# Nanobody substitutions against a ParE-like toxin domain

The target is a ParE-like toxin domain-containing protein from Verrucomicrobiota.

Target sequence: MTIPSSGTQEFWQLYRALPLPVRMLARKNYALWSANAFHPSLHFKSIGKPNWSVRVGDHYRAVGKFTGDSFLWQWIGTHEDYNKRF

Starting nanobody, numbered sequentially: QVQLVESGGGSVQAGGSLRLSCAASGYTFGIGYTAWFRQAPGKGDERVAVIRLRNSSTNYADSVKGRFTISQDNAKNTVYLQMNSLKPEDTALYYCASLYEDRSGHWWLNWGQGTQVTVSS

In silico complex, binder last:
């Protein structure tokens, strides 16, 4: 059993703009998050209602929110842009 | 803030059974996920079982399938791990974690402190 999730149109646009190595890392981290959102390497955490974040390597972050007990990915980008926006 | 309190650990001989409890205080389980983990000496943490609180759907690590059962009792605000046919390799610190929505719509991730299970010979 995995936590159900989807991505917004904006999330997928941002994802497609990432460098290929970062997209590969994001897919790896999604698989890990889906199987075990509790995994400590993800740093899945609240960053203020309604936002939750995970790390995508040292330099990238993804952000989403719960919709019921499902999850909606809304944003992905550099750690620098994350600090400015969130 | 929710506190999670585990109980039911102890020592048992191989082949025996134990039931662990993960009781929430300060929150009534509603929607979210509660999972049991174990940490054996010299090994990383293993997610043993998880239950989706909304519908009681479950998932188990291959190492415990058929022997362990996770369940919930909403009236007691408690999630259980029934452990049957215990083996020495099940010896570990068992702890629970809950990813849940509070009354204000905020989501939290809380961890329990753990309860020791020791399975001899």
């Amino acid at each position: 059993m995995t936590i159900p999730s989807s991505g917004t149109q904006e999330f997928w646009q941002l994802y497609r703009a990432l460098p290929l190595p970062v997209r590969m890392l994001a897919r790896k981290n999604y698989a890990l998050w889906s199987a075990n959102a509790f995994h400590p390497s993800l740093h899945f955490k609240s960053i203020g209602k309604p936002n939750w974040s995970v790390r995508v390597g040292d330099h990238y972050r993804a952000v989403g929110k719960f919709t019921g007990d499902s999850f909606l990915w809304q944003w992905i980008g550099t750690h620098e842009d994350y600090n400015k926006r969130f | 803030q929710v506190q999670l309190v585990e109980s039911g650990g102890g020592s048992v001989q191989a082949g025996g059974s134990l039931r662990l409890s993960c009781a929430a205080s300060g929150y009534t389980f509603g929607i979210g996920y509660t999972a049991w983990f174990r940490q054996a000496p010299g090994k990383g943490d293993e997610r043993v079982a998880v239950i989706r609180l909304r519908n009681s759907s479950t998932n188990y690590a291959d190492s415990v399938k058929g022997r362990f059962t996770i369940s919930q009792d909403n009236a007691k605000n408690t999630v259980y791990l029934q452990m049957n046919s215990l083996k020495p390799e099940d010896t570990a610190l068992y702890y629970c974690a809950s990813l849940y929505e509070d009354r204000s719509g905020h989501w939290w991730l809380n961890w329990g402190q753990g309860t020791q299970v020791t399975v001899s010979s």

All structures and binding effects here are computed, not measured.

## Mutant 1

Could Ile31 to Asn cost the binder some of its grip? This CDR1 isoleucine rests against the target's Gly68 and Asp69.

Prediction: Yes, the grip loosens greatly. No reliable binding pose emerges, perhaps because a polar amide covers this target loop less well than a hydrocarbon does.

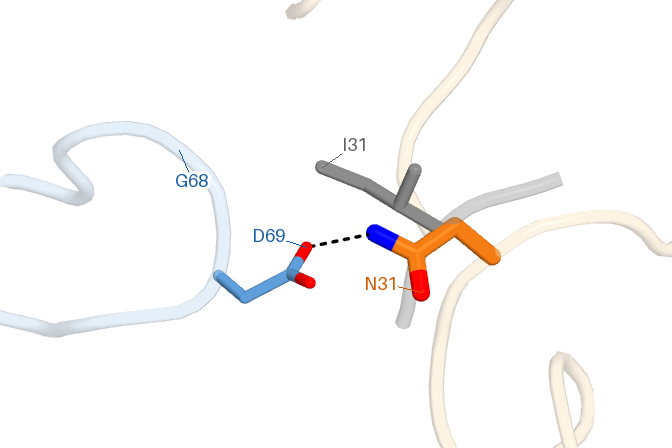
Ile31 to Asn near target Gly68 and Asp69, with the old side chain gray, the new one orange and target residues blue. These views use one predicted model apiece and draw its polar contacts as dashes; some don't hold up in repeat predictions, and the text doesn't count them.

## Mutant 2

How does a mutant with Tyr33 to Phe and Val50 to Ala compare with the baseline? In CDR1, Tyr33 contacts target Met1, Ile3 and Asp69, hydrogen-bonding to the Asp69 backbone. In CDR2, Val50 also meets Met1.

Prediction: It falls far short, with no dependable placement. A hydroxyl and some nonpolar bulk disappear together, so neither substitution can be singled out.

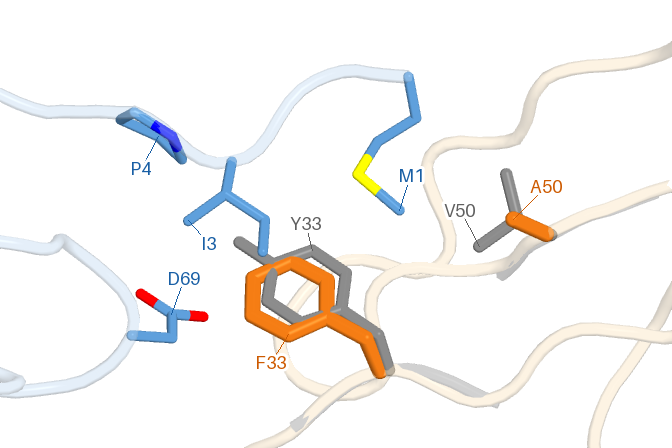
Tyr33 to Phe and Val50 to Ala, with target Met1, Ile3, Pro4 and Asp69.

## Mutant 3

Does Tyr33 to Gln, which removes the ring beside target Met1, Ile3 and Asp69, make this a weaker binder?

Prediction: Yes, much weaker, and its position is uncertain. Glutamine can still hydrogen-bond, but probably lacks the broad surface that suits the target's nonpolar N-terminus.

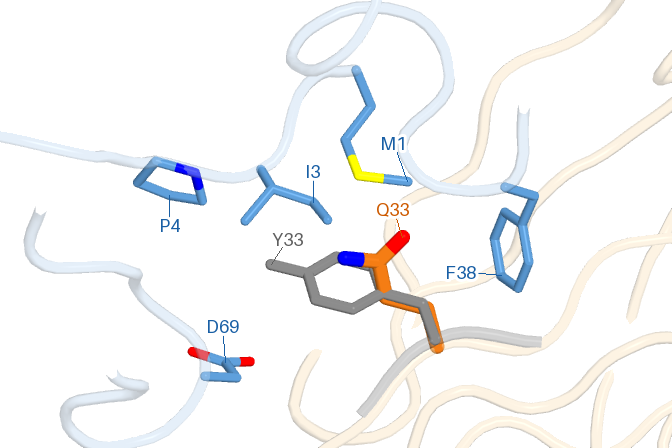
Tyr33 to Gln overlaid on the baseline pose, with target Met1, Ile3, Pro4, Phe38 and Asp69.

## Mutant 4

Do Tyr33 to Trp and Thr58 to Ser weaken binding? Tyr33 lies against target Met1, Ile3 and Asp69, while CDR2's Thr58 only grazes Met1.

Prediction: No, they strengthen it greatly, and this mutant becomes the baseline. Trp33 keeps the tyrosine's neighbors and reaches target Phe38, though the backbone hydrogen bond is gone. Ser58 has no stable contact, and binder Arg52 and Asn59 ease away from Met1. The larger ring is a plausible cause, but neither substitution is tested alone.

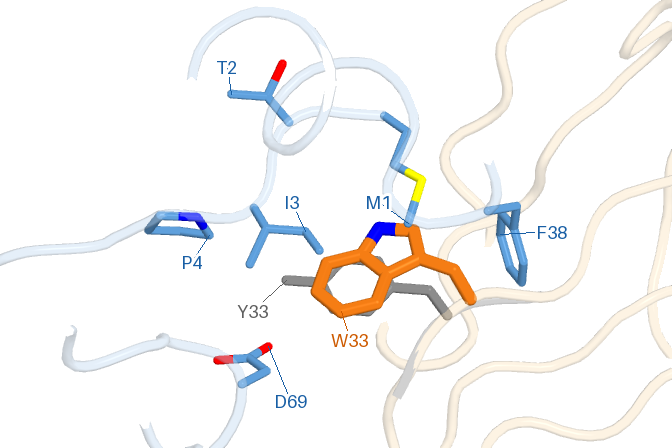
Tyr33 to Trp, with target Met1, Ile3, Phe38 and Asp69.

## Mutant 5

Is Leu99 to Ile a gain, a loss or neutral for binding? This CDR3 leucine nestles among the target's aromatic Phe38, Phe44, Trp52 and Phe66.

Prediction: A large loss. Ile99 keeps the phenylalanines but loses Trp52, while binder Trp107 picks up target Gly68. The two side chains are equally large, so branching nearer the backbone probably spoils the fit.

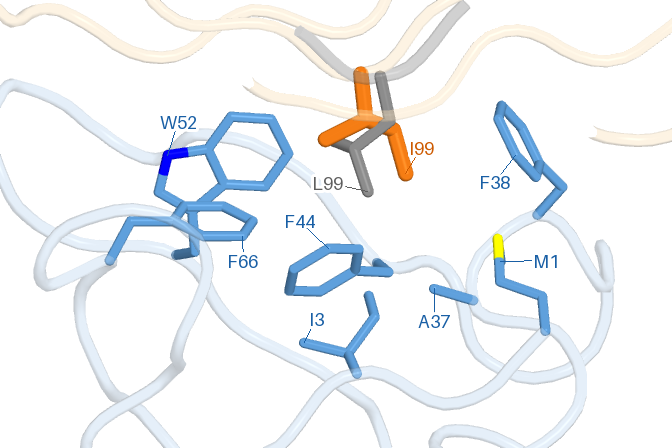
Leu99 to Ile, with target Phe38, Phe44, Trp52 and Phe66.

## Mutant 6

Should Arg54 to Ile and Leu109 to Ile go into affinity maturation? CDR2's Arg54 forms a salt bridge with target Asp69, and CDR3's Leu109 touches target Phe38 and Trp52.

Prediction: No, they seem to undermine binding severely, leaving no convincing pose. The lost charge pair, the altered branching or both could be responsible.

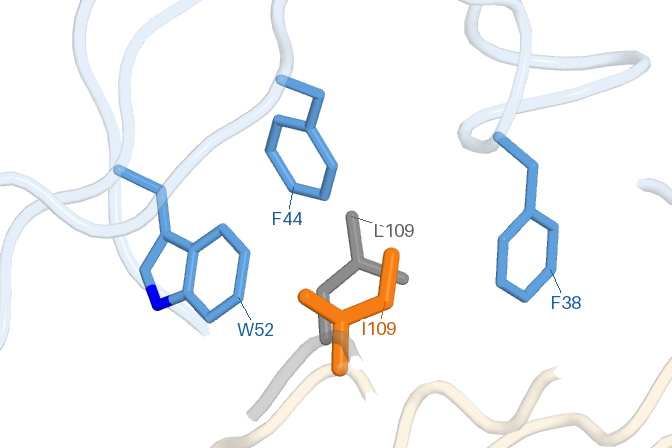
Leu109 to Ile, with target Phe38, Phe44 and Trp52.

## Mutant 7

Could Ser98 to Met loosen the binder's hold? This CDR3 serine makes only glancing contact with target Phe38.

Prediction: Yes, by a wide margin, and the complex cannot be modelled reliably. So faint a contact explains little, but a larger side chain may disturb the loop's base beside binder Leu99.

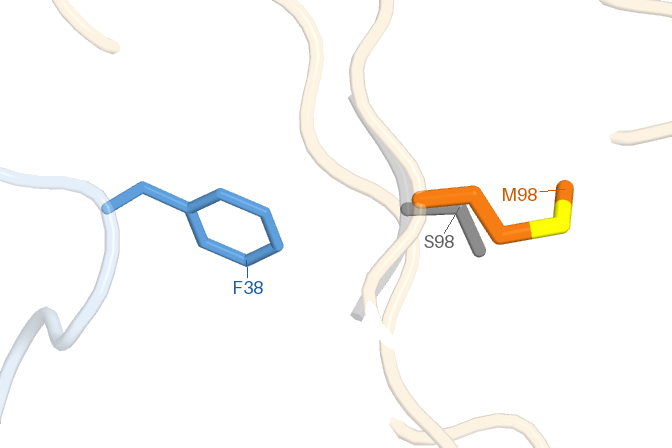
Ser98 to Met, with target Phe38.

## Mutant 8

How does the affinity of a mutant with Ala97 to Gly and Leu99 to Val compare with the baseline's? In CDR3, Ala97 touches target Phe38, and Leu99 sits in the wider aromatic cluster.

Prediction: It falls well short and finds no clear pose. Both substitutions remove carbon beside Phe38, and glycine may also slacken the backbone; their effects cannot be separated.

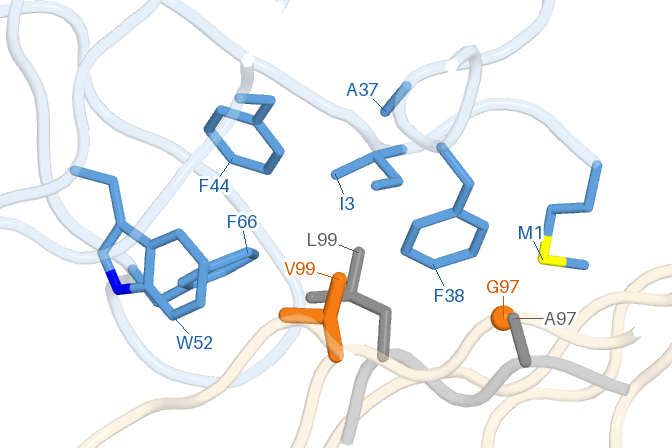
Ala97 to Gly and Leu99 to Val, with target Phe38, Phe44, Trp52 and Phe66.

## Mutant 9

Do Leu99 to Ile and Leu109 to Phe make a weaker binder? Both CDR3 leucines contact target Phe38 and Trp52, and Leu99 also meets Phe44 and Phe66.

Prediction: Yes, a far weaker one, without a trustworthy pose. Ile99 is already costly alone, so this shows only that Phe109 does not rescue it.

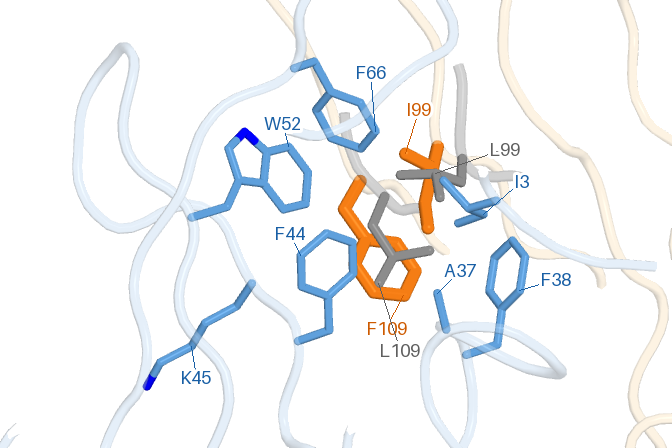
Leu99 to Ile and Leu109 to Phe, with target Phe38, Phe44, Trp52 and Phe66.

## Mutant 10

Does Leu99 to His, amid the target's Phe38, Phe44, Trp52 and Phe66, weaken binding?

Prediction: Yes, sharply, and the docking becomes uncertain. A flat, polar ring probably matches neither the shape nor the oily character of this pocket.

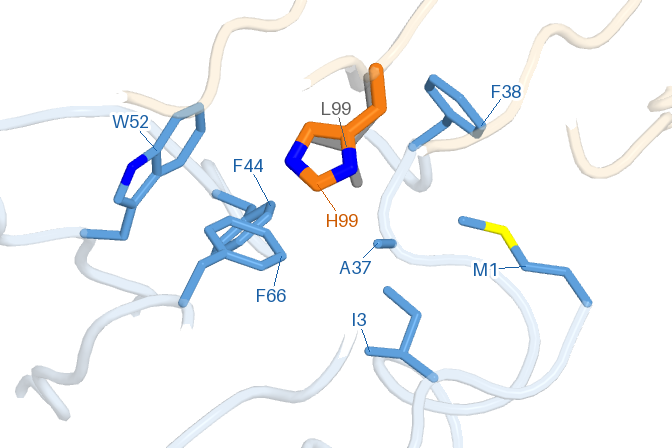
Leu99 to His overlaid on the baseline pose, with target Phe38, Phe44, Trp52 and Phe66.

## Mutant 11

Is Leu109 to Met a gain, a loss or neutral? This CDR3 leucine leans on target Phe38 and Trp52.

Prediction: A gain, and the mutant becomes the baseline. Met109 keeps those partners and adds target Phe44. Its longer, unbranched chain probably threads further between the rings, where sulfur is also well suited.

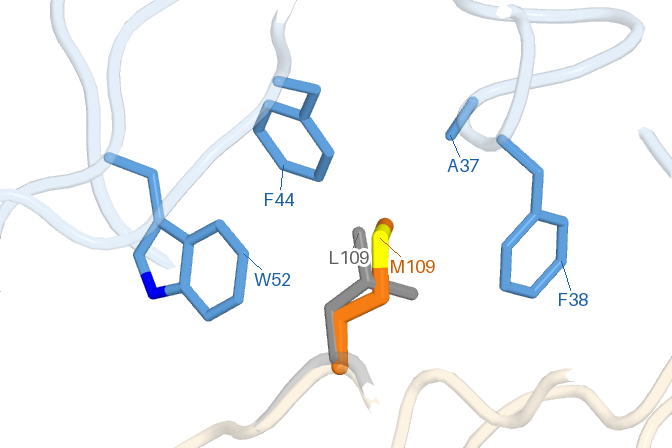
Leu109 to Met, with target Ala37, Phe38, Phe44 and Trp52.

## Mutant 12

Do His106 to Gly and Trp107 to Tyr belong in affinity maturation? In CDR3, His106 lies against target Lys49, and Trp107 spans target Trp52, Phe66 and Asp69.

Prediction: No, they appear to damage binding badly, and no credible pose remains. Both shrink the loop's contact surface, and either could account for the result.

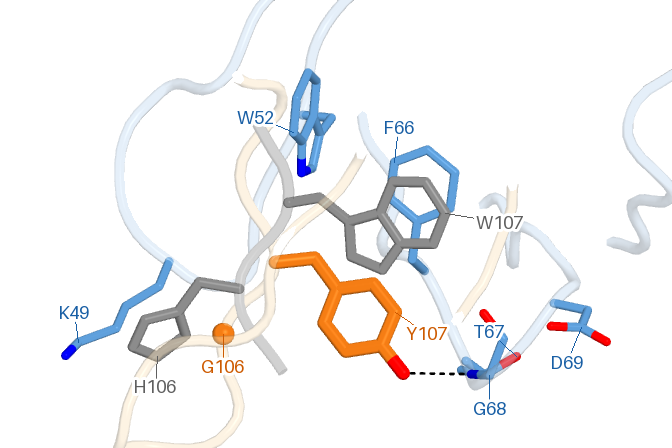
His106 to Gly and Trp107 to Tyr, with target Lys49, Trp52, Phe66 and Asp69.

## Mutant 13

Could Ser98 to Thr, where CDR3 just brushes target Phe38, cost the binder some grip?

Prediction: Yes, the grip loosens. Thr98 brushes Phe38 just as lightly, while binder Ile31 loses target Gly68. The added methyl may shift the loops, though the local contacts do not show how.

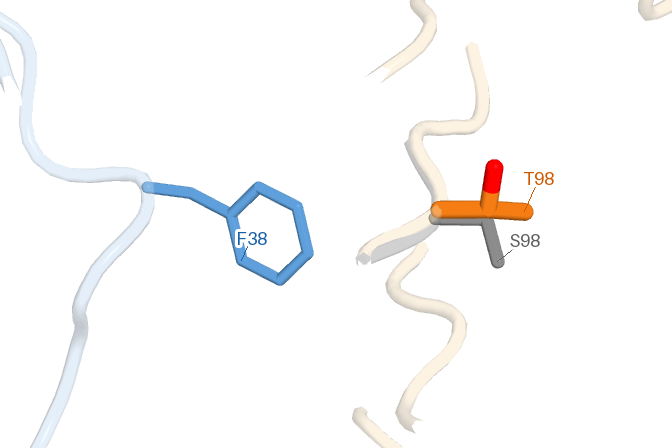
Ser98 to Thr, with target Phe38.

## Mutant 14

How does pairing Val50 to Ala with Ser98 to Thr compare with the baseline? The binder's Val50 contacts target Met1, and its Ser98 skims target Phe38.

Prediction: It falls far short. Both contacts persist, and binder Asn59 gains a hydrogen bond to the Met1 backbone, but framework Arg47 loses its bond to the backbone of target Ala35. Thr98 alone costs less, suggesting that the smaller Ala50 adds to the penalty.

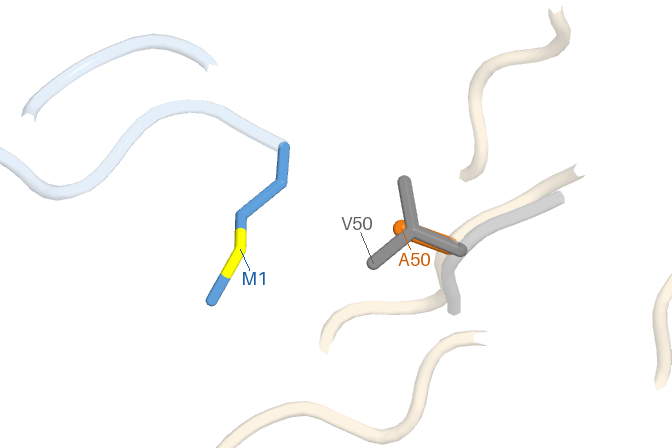
Val50 to Ala, with target Met1.

## Mutant 15

Is the binder weaker with Asn59 to Leu and Leu99 to Arg? CDR2's Asn59 now only grazes target Met1, while Leu99 occupies the target's aromatic pocket.

Prediction: Yes, much weaker, with no settled pose. A long, charged side chain in that pocket is the likelier cause, given the other results at position 99, though Leu59 is untested alone.

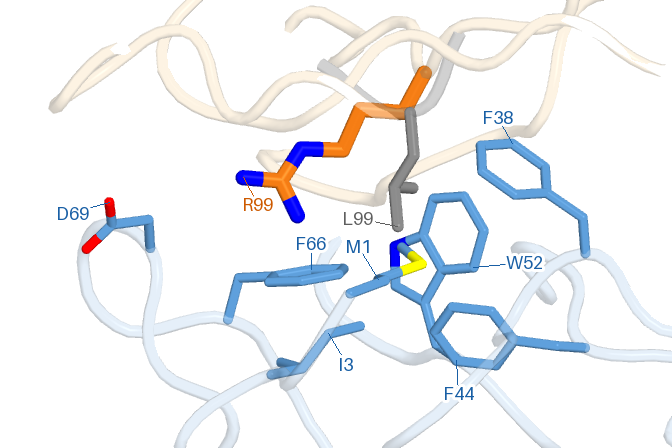
Leu99 to Arg overlaid on the baseline pose, with target Phe38, Phe44, Trp52 and Phe66.

## Mutant 16

Does Val50 to Phe, where CDR2 meets target Met1, weaken binding?

Prediction: Yes, heavily, and the binder cannot be placed with confidence. The ring may crowd Met1. Taken with the alanine mutants, this suggests a space sized for valine.

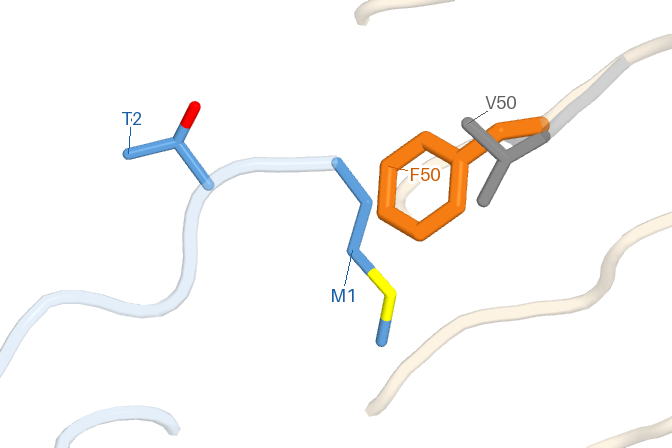
Val50 to Phe overlaid on the baseline pose, with target Met1 and Thr2.

## Mutant 17

Is Ser98 to Tyr, at the binder's marginal contact with target Phe38, a gain, a loss or neutral?

Prediction: A large loss. Tyr98 still hardly meets Phe38, so the contacts give no explanation. As with methionine and threonine, extra bulk may unsettle CDR3 itself.

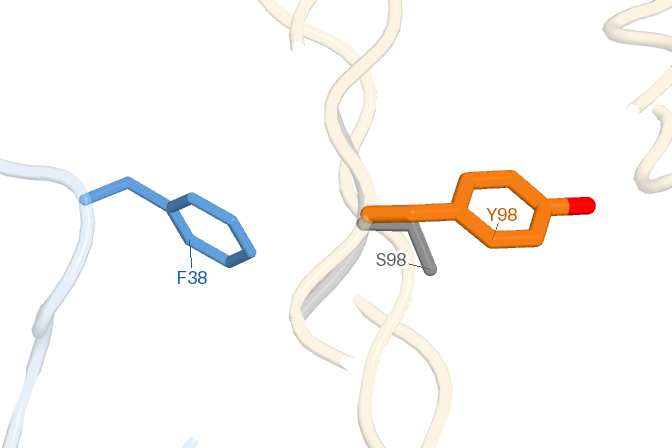
Ser98 to Tyr, with target Phe38.

## Mutant 18

Should His106 to Ile and Trp107 to Tyr enter affinity maturation? The binder's histidine touches target Lys49, and its tryptophan covers target Trp52, Phe66 and Asp69.

Prediction: No, they seem to erode binding severely, leaving the pose unresolved. Tyr107 is shared with mutant 12, which casts suspicion on the smaller ring, but both mutants also lose His106.

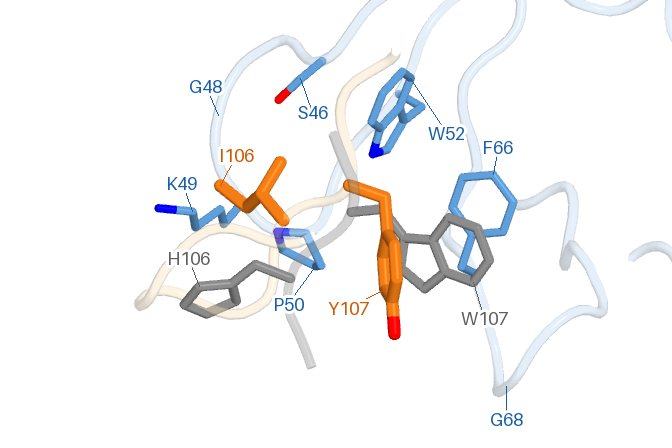
His106 to Ile and Trp107 to Tyr overlaid on the baseline pose, with target Lys49, Trp52 and Phe66.

## What does this target want from a binder?

The best design is mutant 11, carrying Tyr33 to Trp, Thr58 to Ser and Leu109 to Met. It is predicted to bind far better than the starting nanobody, through a confidently modelled interface.

Final sequence: QVQLVESGGGSVQAGGSLRLSCAASGYTFGIGWTAWFRQAPGKGDERVAVIRLRNSSSNYADSVKGRFTISQDNAKNTVYLQMNSLKPEDTALYYCASLYEDRSGHWWMNWGQGTQVTVSS

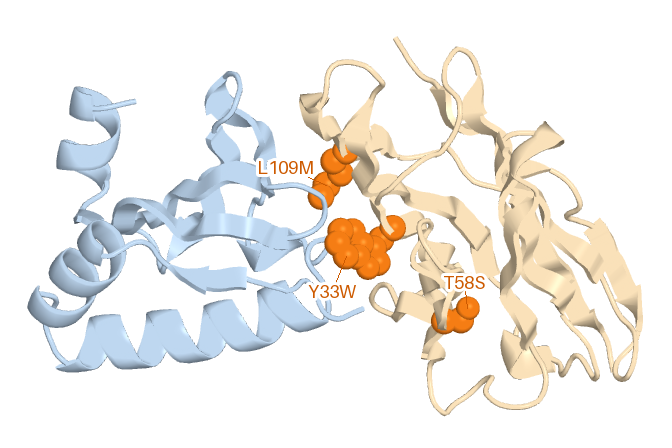
The final complex, with the target pale blue, the binder pale orange and the substituted side chains as orange spheres.

The predictions favor closely fitted nonpolar side chains against the target's Phe38, Phe44, Trp52 and Phe66. The binder supplies leucine at 99 and flexible methionine at 109, with Trp107 alongside and Ala35, Phe37, Ala97 and Trp111 surrounding target Phe38.

At the target's N-terminus, they favor valine at binder position 50 and a large aromatic at 33, although Trp33's contact with Phe38 does not persist in the final model. Binder Ile31 covers target Gly68 and Asp69, and His106 rests against target Lys49. Binder Arg52 and Arg54 form salt bridges with Asp69, and Arg47 hydrogen-bonds to the backbone of target Ala35, though none of these arginines is tested alone.

The predictions disfavor polar amides at binder positions 31 and 33, resizing Val50, enlarging Ser98, replacing His106 and Trp107 together, and every tested alternative to Leu99, even its isomer isoleucine.